Nanobody design against an Enterococcus protein

The target is an immunoglobulin-like domain-containing protein from Enterococcus.

Target sequence: MYNGVESVVTEKEYTAIIEAKILTVDEYVPGTSTWVTGTYQGTLVEKVGLYINGEHIYSVPIDQADPPNFKYYRKGLLATDVVKVYIADKDDKELDQADVPIKQE

Starting nanobody, numbered sequentially along the chain: QVQLVESGGGLVQAGDSLRLSCAASGRISSIVAIAWFRQAPGKEREFVAAILWIVDLTYYADSVRGRFTISKDNAKNTVNLRMNSLKSEDTAIYYCAAAVRALNGNNWPPSKFDYWGQGTQVTVSS

Backbone model:
């Protein structure tokens, strides 16, 4: 079935687009933390994901009922891991990334 | 290229209130957070308070929590620090600073702030 593509102008389209950024990333404590957490801004942000030692890890939805917080379930990160968090839009386009501070022994 | 100009410092007595302002100009869309730091003679700059530029989140050092309030005036691109119940140990040069990259929410070192104002002196006499 064909659905027509129509541009819909709403009141929200007159509001300025907020540029996507990661604002804070909470320290991850090996052996204790089970979540990578922090805060973000951005009108288009819908997902959060990780890079672990350069490997792109799949994204998960950000809880839209809890702005501006993000969280990503991940236990078992080590002090020797190099971890980044990224935010993405609904189509998995990466919009920003930041280092995850990991507590050192 | 963010410019920051502090104002509002002065000489006050213990128990008084004072309001500092930090006017931001230039590439303000790049700002992640504005923070106040202070430096007493012979000491390192220490974190006082921060506010995230777009979202409504604030952070305070333990030594000022409950006495100081940081806020932003979006119409004027100005960040204010209202300081109540001032003590002699609050005497310092107060600096506003801007960060343009993500911060650790648990640690606010001066090295993470890219742009700095000139400083404004606050002196609290007993």

Every structure and binding change here comes from a computer's assessment of predicted interfaces, not from measurement.

What happens when the nanobody takes valine in place of Ile54 and threonine in place of Leu57 in CDR2, with valine in place of Ala102 in CDR3?

Result: Predicted binding is improved, and this becomes the working design. Ala102 met only the target's Ile22, whereas the larger valine also reaches Leu23, Thr24 and Ala98. Val54 still rests against target Ile18 and Gln41, while Thr57 largely gives up leucine's contact with target Pro68. Fuller packing at 102 may help, but the three swaps share the credit.

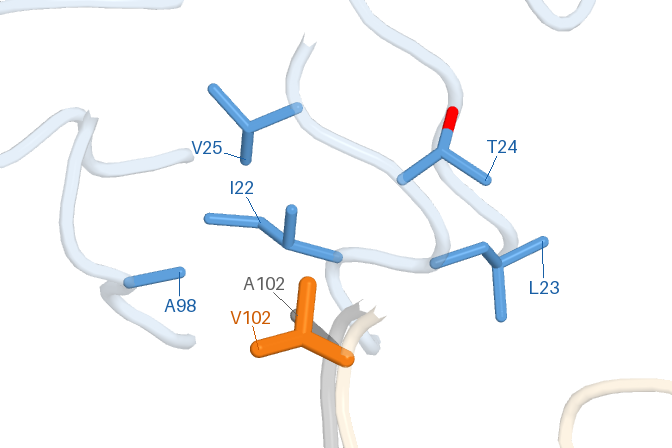
Valine in place of Ala102 beside target Ile22, Leu23, Thr24 and Ala98, with the old side chain gray, the new one orange and target residues blue. The close-ups each come from a single predicted structure, whose polar contacts are dashed; some don't hold up in repeat predictions, and the text doesn't count them.

What about valine in place of Ile31, in CDR1?

Result: Predicted binding is essentially unchanged, and Ile31 stays. Isoleucine only grazes the target's Lys21, so losing that touch seems to cost little.

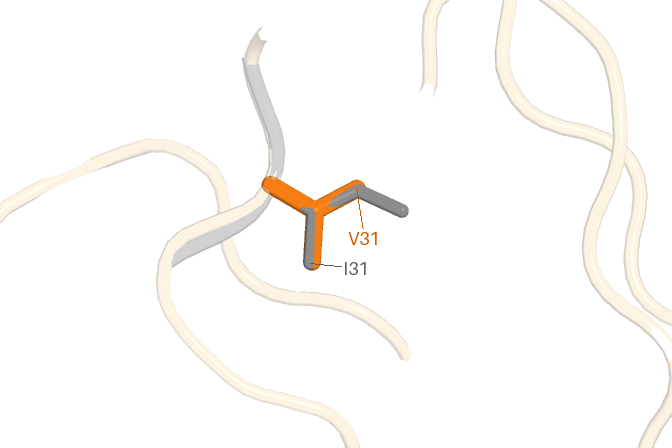
Valine in place of Ile31, with no target residue near enough to draw.

How does the design fare with leucine in place of both Ile31 and Val32, and isoleucine in place of Gly105 in CDR3?

Result: It falls far behind in the prediction and is dropped. No reliable bound arrangement emerges. Val32 had leaned on the target's Leu23, and Gly105 had skimmed target Thr24, Val25 and Asp26. A branched side chain at 105 could crowd that stretch, though the CDR1 swaps may also matter.

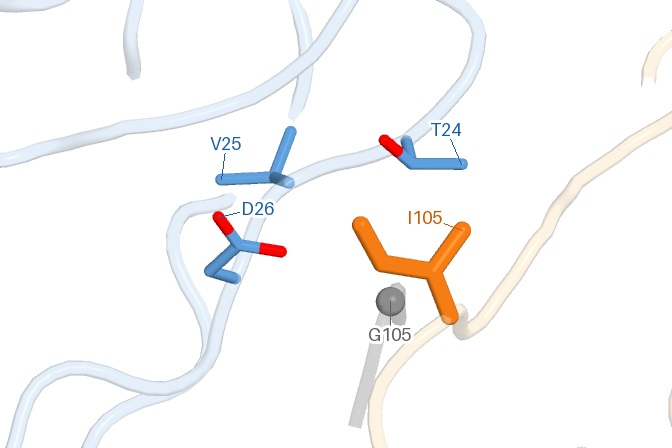
Isoleucine in place of Gly105, overlaid on the earlier pose beside target Thr24, Val25 and Asp26.

What follows from isoleucine in place of Val32, leucine in place of Asn104 and serine in place of Asn106?

Result: The trio is expected to enhance affinity and joins the working design. In CDR3, Asn104 touched only the target's Pro101, while leucine adds Val25 and Asp99, plausibly because a nonpolar side chain suits the valine and proline there. Ile32 stays on target Leu23, and the binder's Trp108 now meets target Thr24. The gain comes even though position 106 loses its hydrogen bond to the backbone of target Glu27.

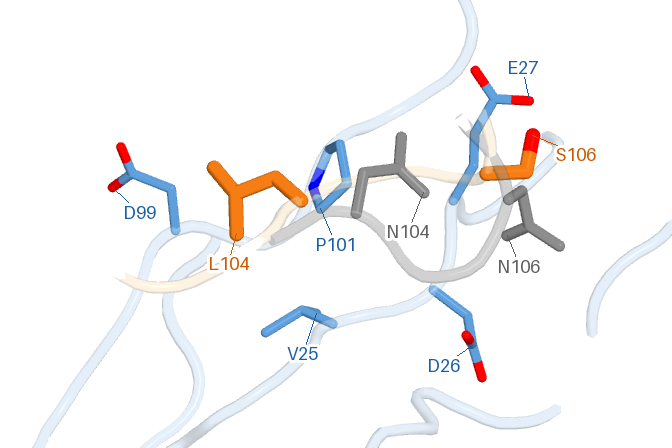
Leucine in place of Asn104 and serine in place of Asn106, near target Val25, Glu27, Asp99 and Pro101.

Where do aspartate in place of Ser29, valine in place of Ile32 and alanine in place of Val102 lead?

Result: The variant comes out about level in the prediction and is not kept. Position 29 retains its backbone hydrogen bond to the target's Lys21, and Val32 still meets target Leu23. Ala102 retreats to target Ile22 alone, so valine's wider reach appears dispensable in this combination.

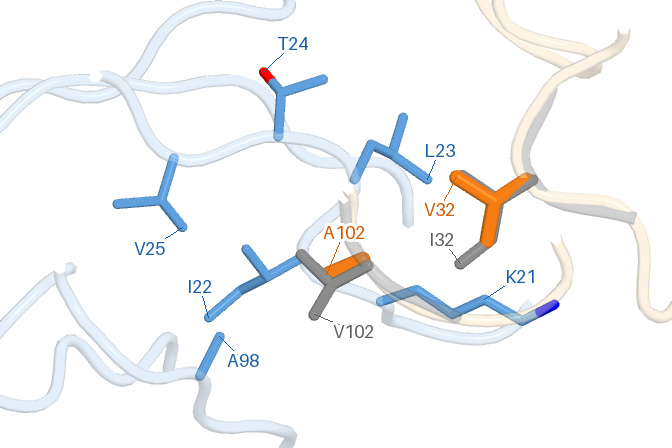
Alanine in place of Val102 and valine in place of Ile32, near target Ile22, Leu23, Thr24 and Ala98.

What does aspartate in place of Pro109 do in CDR3?

Result: Predicted binding holds steady, and proline stays. Neither residue makes lasting contact with the target. Nearby, target Thr24 trades the binder's Val102 and Trp108 for Leu103, with no evident net effect.

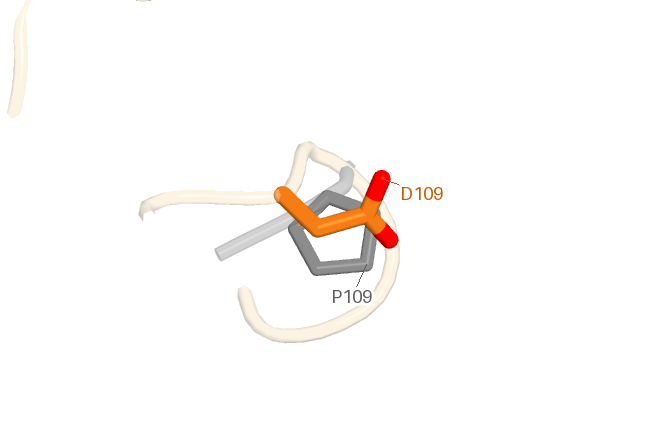
Aspartate in place of Pro109, with no target residue within drawing range.

How about valine in place of Ile32, phenylalanine in place of Leu52 and arginine in place of Leu104?

Result: This set underperforms badly in silico and is discarded. The complex cannot be modelled with confidence. Leu52, in CDR2, had fitted against the target's Leu23 and Thr24, where an aromatic ring may be too bulky, and arginine brings charge beside target Val25 and Pro101. Val32, tolerated before, is a less likely cause.

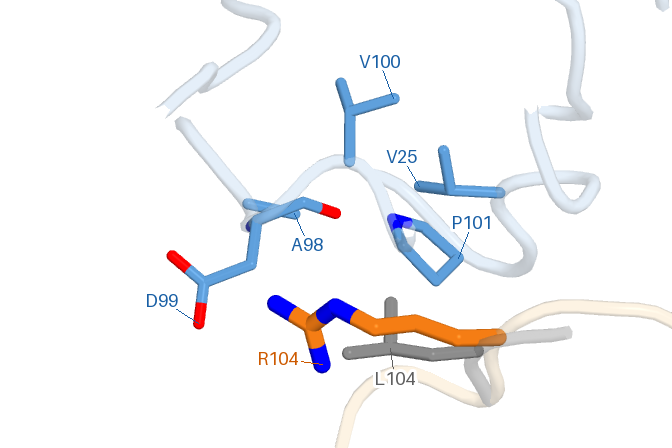
Arginine in place of Leu104, overlaid on the earlier pose near target Val25, Asp99 and Pro101.

What comes of aspartate in place of Thr57, tyrosine in place of Leu103 and lysine in place of Leu104?

Result: Predicted binding is sharply reduced, so the working design stands. The variant's placement is uncertain. Leu103 had formed backbone-to-backbone hydrogen bonds with the target's Leu23 and Val25, much as neighboring strands pair. Tyrosine could disturb that alignment and lysine could spoil the packing next door, while the effect of a charge near target Pro68, at 57, is unknown.

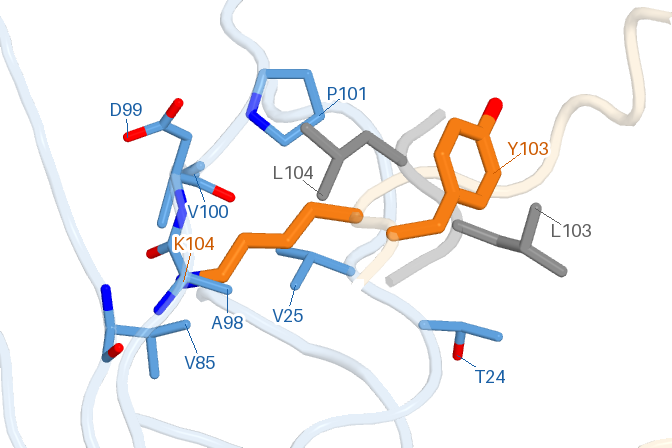
Lysine in place of Leu104 and tyrosine in place of Leu103, set on the earlier pose near target Thr24, Val25, Asp99 and Pro101.

And aspartate in place of Ser30, in CDR1?

Result: Expected affinity is about the same, and serine remains. Both residues merely brush the target's Lys21, and the new negative charge shows no sign of forming a salt bridge with it.

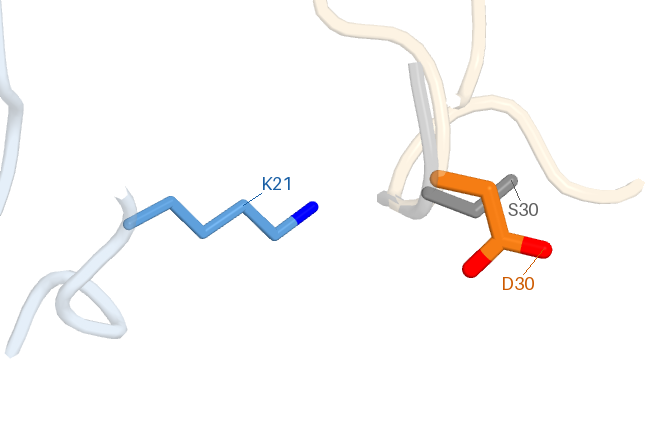
Aspartate in place of Ser30, beside target Lys21.

What is the effect of serine in place of Ile32?

Result: This single swap is expected to reduce affinity greatly and is rejected. Isoleucine had packed against the target's Leu23, and with serine no dependable complex is found. Since valine also serves here, the position seems to need a nonpolar side chain to cover that leucine, which small, polar serine cannot supply.

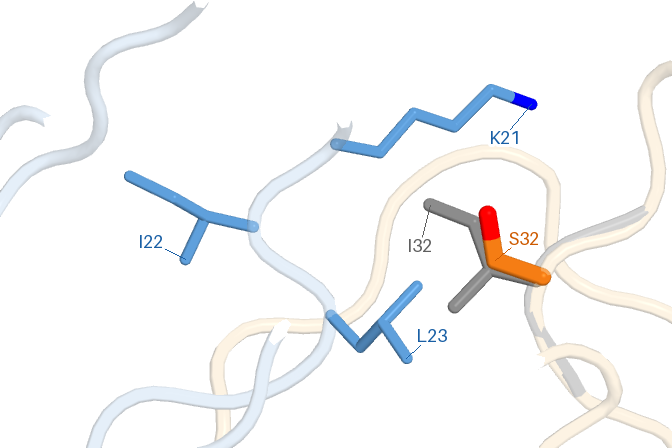
Serine in place of Ile32, overlaid on the earlier pose by target Lys21, Ile22 and Leu23.

What if a step combines aspartate in place of Ser30, alanine in place of Val102 and asparagine in place of Leu104?

Result: It comes out far behind in the prediction and is set aside. Asp30 gains a backbone hydrogen bond to the target's Lys21, but Ala102 keeps only target Ile22, and Asn104 only target Pro101. The binder's Gly105 loses the backbone hydrogen bond it makes to target Val25 in the working design, and Trp108 leaves target Thr24. Because the swaps at 30 and 102 were tolerated earlier, suspicion falls on losing Leu104, alone or together with Val102.

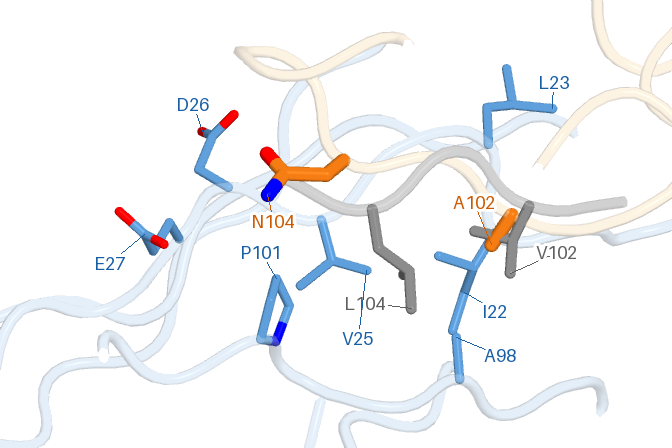
Alanine in place of Val102 and asparagine in place of Leu104, near target Ile22, Val25, Ala98 and Pro101.

How do histidine in place of Tyr59, alanine in place of Val102 and arginine in place of Leu103 perform?

Result: Predicted binding drops steeply, and none is kept. There is no trustworthy structure to inspect. Tyr59, in CDR2, had only skirted the target's Thr24 and Thr39, whereas 102 and 103 lay along the target strand from Ile22 to Val25. Trimming one and charging the other might unseat CDR3.

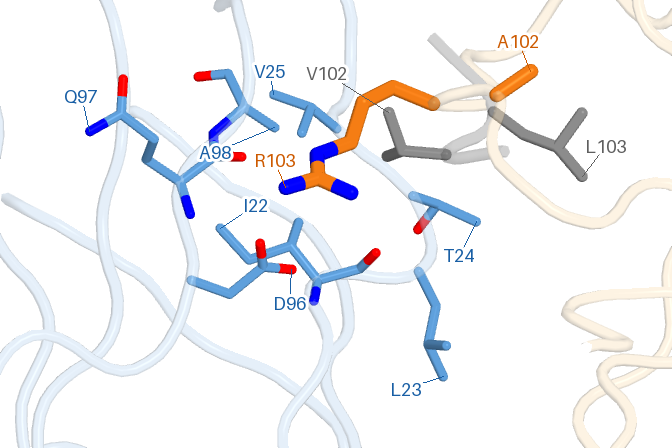
Arginine in place of Leu103 and alanine in place of Val102, set on the earlier pose by target Ile22 to Val25 and Ala98.

What about leucine in place of Tyr59, methionine in place of Leu104 and threonine in place of Trp108?

Result: The variant strongly underperforms in silico and goes no further. Its position on the target is unresolved. Threonine may be too short to replace tryptophan against target Thr24, and flexible methionine may sit less snugly by target Val25 and Pro101, but neither effect can be separated from the swap at 59.

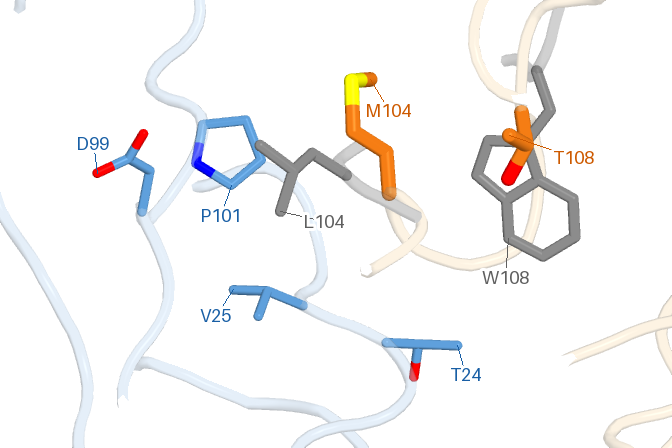
Methionine in place of Leu104 and threonine in place of Trp108, near target Thr24, Val25, Asp99 and Pro101.

What happens with glycine in place of Ser30, proline in place of Leu104 and arginine in place of Gly105?

Result: A large loss of affinity is predicted, and the working design is retained. No convincing complex forms. Proline restricts the backbone, and arginine adds bulk just where Gly105 had bonded to the target's Val25, so either could upset the backbone pairing. Ser30 had little contact to lose.

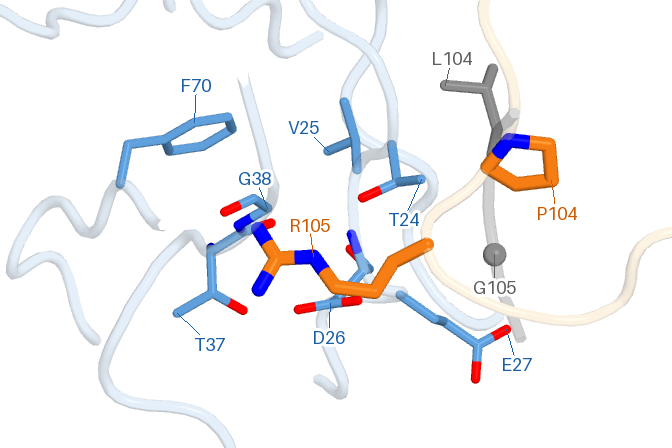
Arginine in place of Gly105 and proline in place of Leu104, overlaid on the earlier pose near target Thr24 to Glu27.

Where does a step with valine in place of Ile32, proline in place of Val55 and tyrosine in place of Trp108 land?

Result: It lands far behind in the prediction and is abandoned. The binding geometry is left in doubt. Val55 had nestled against the target's Leu23, Gln41 and Pro68, and proline could reshape that part of CDR2. The smaller ring at 108 might also weaken packing on target Thr24.

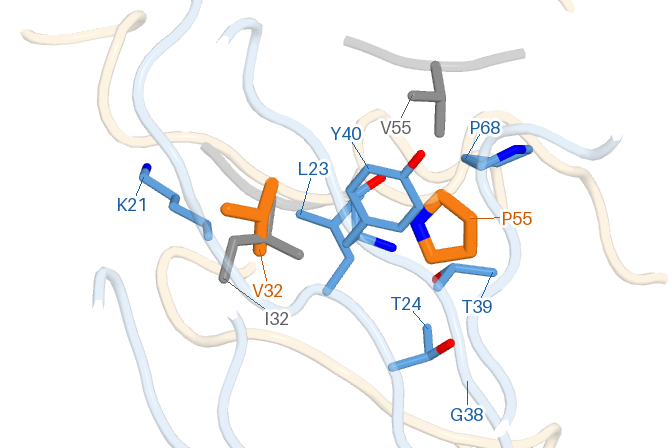
Proline in place of Val55 and valine in place of Ile32, set on the earlier pose near target Lys21, Leu23 and Pro68.

What does glycine in place of Asp56 do in CDR2?

Result: It outperforms the working design in silico and is carried forward. Neither residue steadily touches the target, so contacts do not explain the gain. Glycine may let the loop turn more easily, or removing the charge may help.

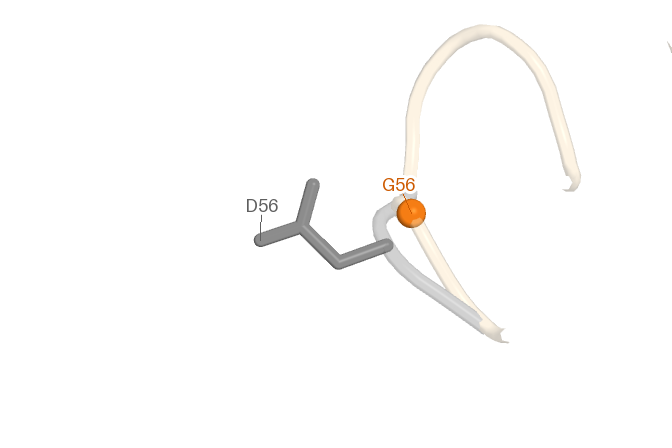
Glycine in place of Asp56, with no target residue close enough to show.

How does tryptophan in place of Ser30 compare?

Result: Predicted binding is reduced, and serine stays. The large ring makes only the same glancing contact with the target's Lys21. It adds bulk without new packing, though the contacts give no clear cause for the decline.

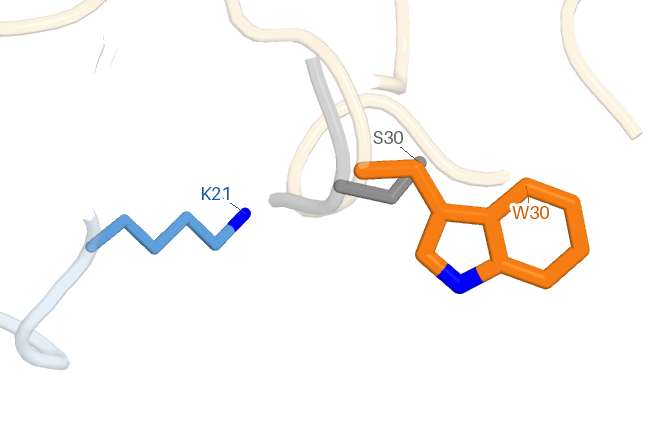
Tryptophan in place of Ser30, beside target Lys21.

What do methionine in place of Val55 and asparagine in place of both Tyr59 and Leu103 bring?

Result: Together they are expected to reduce affinity severely, and all three are left out. The prediction settles on no clear way of docking. Methionine may be too long for valine's spot among the target's Leu23, Gln41 and Pro68, and polar asparagine at 103 might loosen the pairing with target Leu23 and Val25. Tyr59 had only light contact, but its loss cannot be ruled out as a cause.

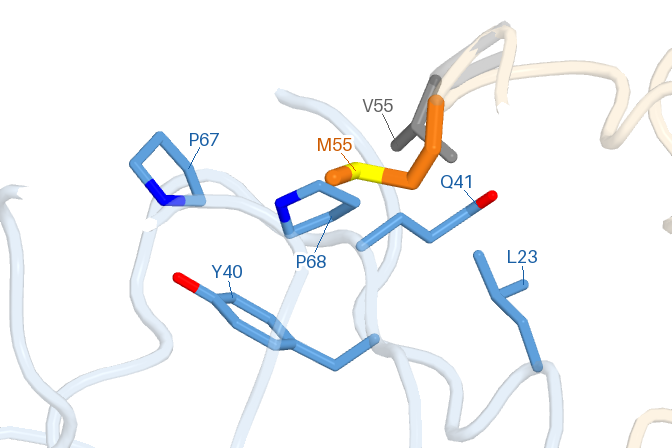
Methionine in place of Val55, overlaid on the earlier pose near target Leu23, Gln41 and Pro68.

And arginine in place of Leu104, by itself?

Result: The swap comes out behind in the prediction and is not adopted. Leucine at this stage rests on the target's Val25 and Pro101, and arginine touches both plus Asp99. No salt bridge to that aspartate appears, so the longer reach probably fails to repay the cost of placing a charge against nonpolar neighbors.

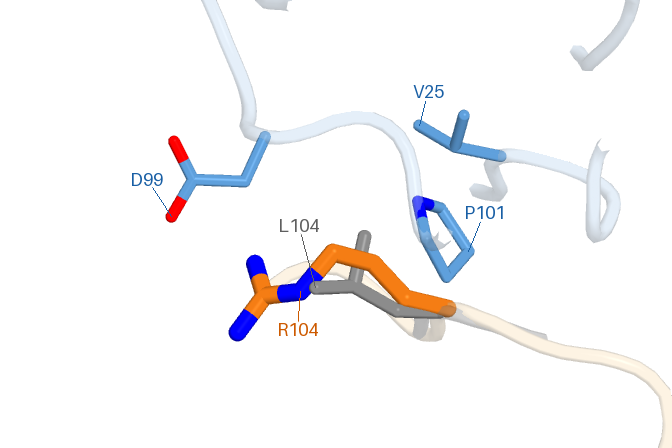
Arginine in place of Leu104, beside target Val25, Asp99 and Pro101.

The best design overall is the working design as it now stands, far ahead of the starting nanobody in the prediction and with a confidently modelled interface. It differs from the start by carrying Ile32, Val54, Gly56, Thr57, Val102, Leu104 and Ser106.

Final sequence: QVQLVESGGGLVQAGDSLRLSCAASGRISSIIAIAWFRQAPGKEREFVAAILWVVGTTYYADSVRGRFTISKDNAKNTVNLRMNSLKSEDTAIYYCAAAVRVLLGSNWPPSKFDYWGQGTQVTVSS

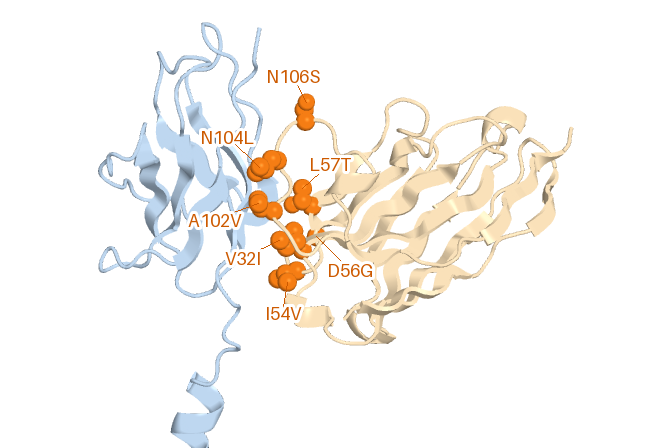
The whole final complex, with the target pale blue, the binder pale orange and the side chains that differ from the start as orange spheres.

What, then, does this target want from a binder? The predictions favor backbone pairing along the target strand from Lys21 to Val25, surrounded by mostly medium-sized nonpolar side chains. The binder's Leu103 and Gly105 supply that pairing, and Ser29 adds a backbone hydrogen bond to target Lys21. Target Leu23 is covered by the binder's Leu52, Val55 and an isoleucine or valine at 32, while Val54 meets target Ile18 and Gln41. In CDR3, leucine is favored at 104 against target Val25 and Pro101, Trp108 rests on target Thr24, and valine at 102 packs more widely than alanine, though alanine is tolerated in one combination. Glycine is preferred to aspartate at 56 despite making no lasting contact.

The clearest things to avoid, each predicted to weaken binding on its own, are serine at 32, arginine at 104 and tryptophan at 30. Bulk at 52 or 105, proline at 55 or 104, and replacements for Leu103 or Trp108 also look risky, although that evidence comes only from steps with several swaps. Aspartate at 30 or 109 brings no predicted gain.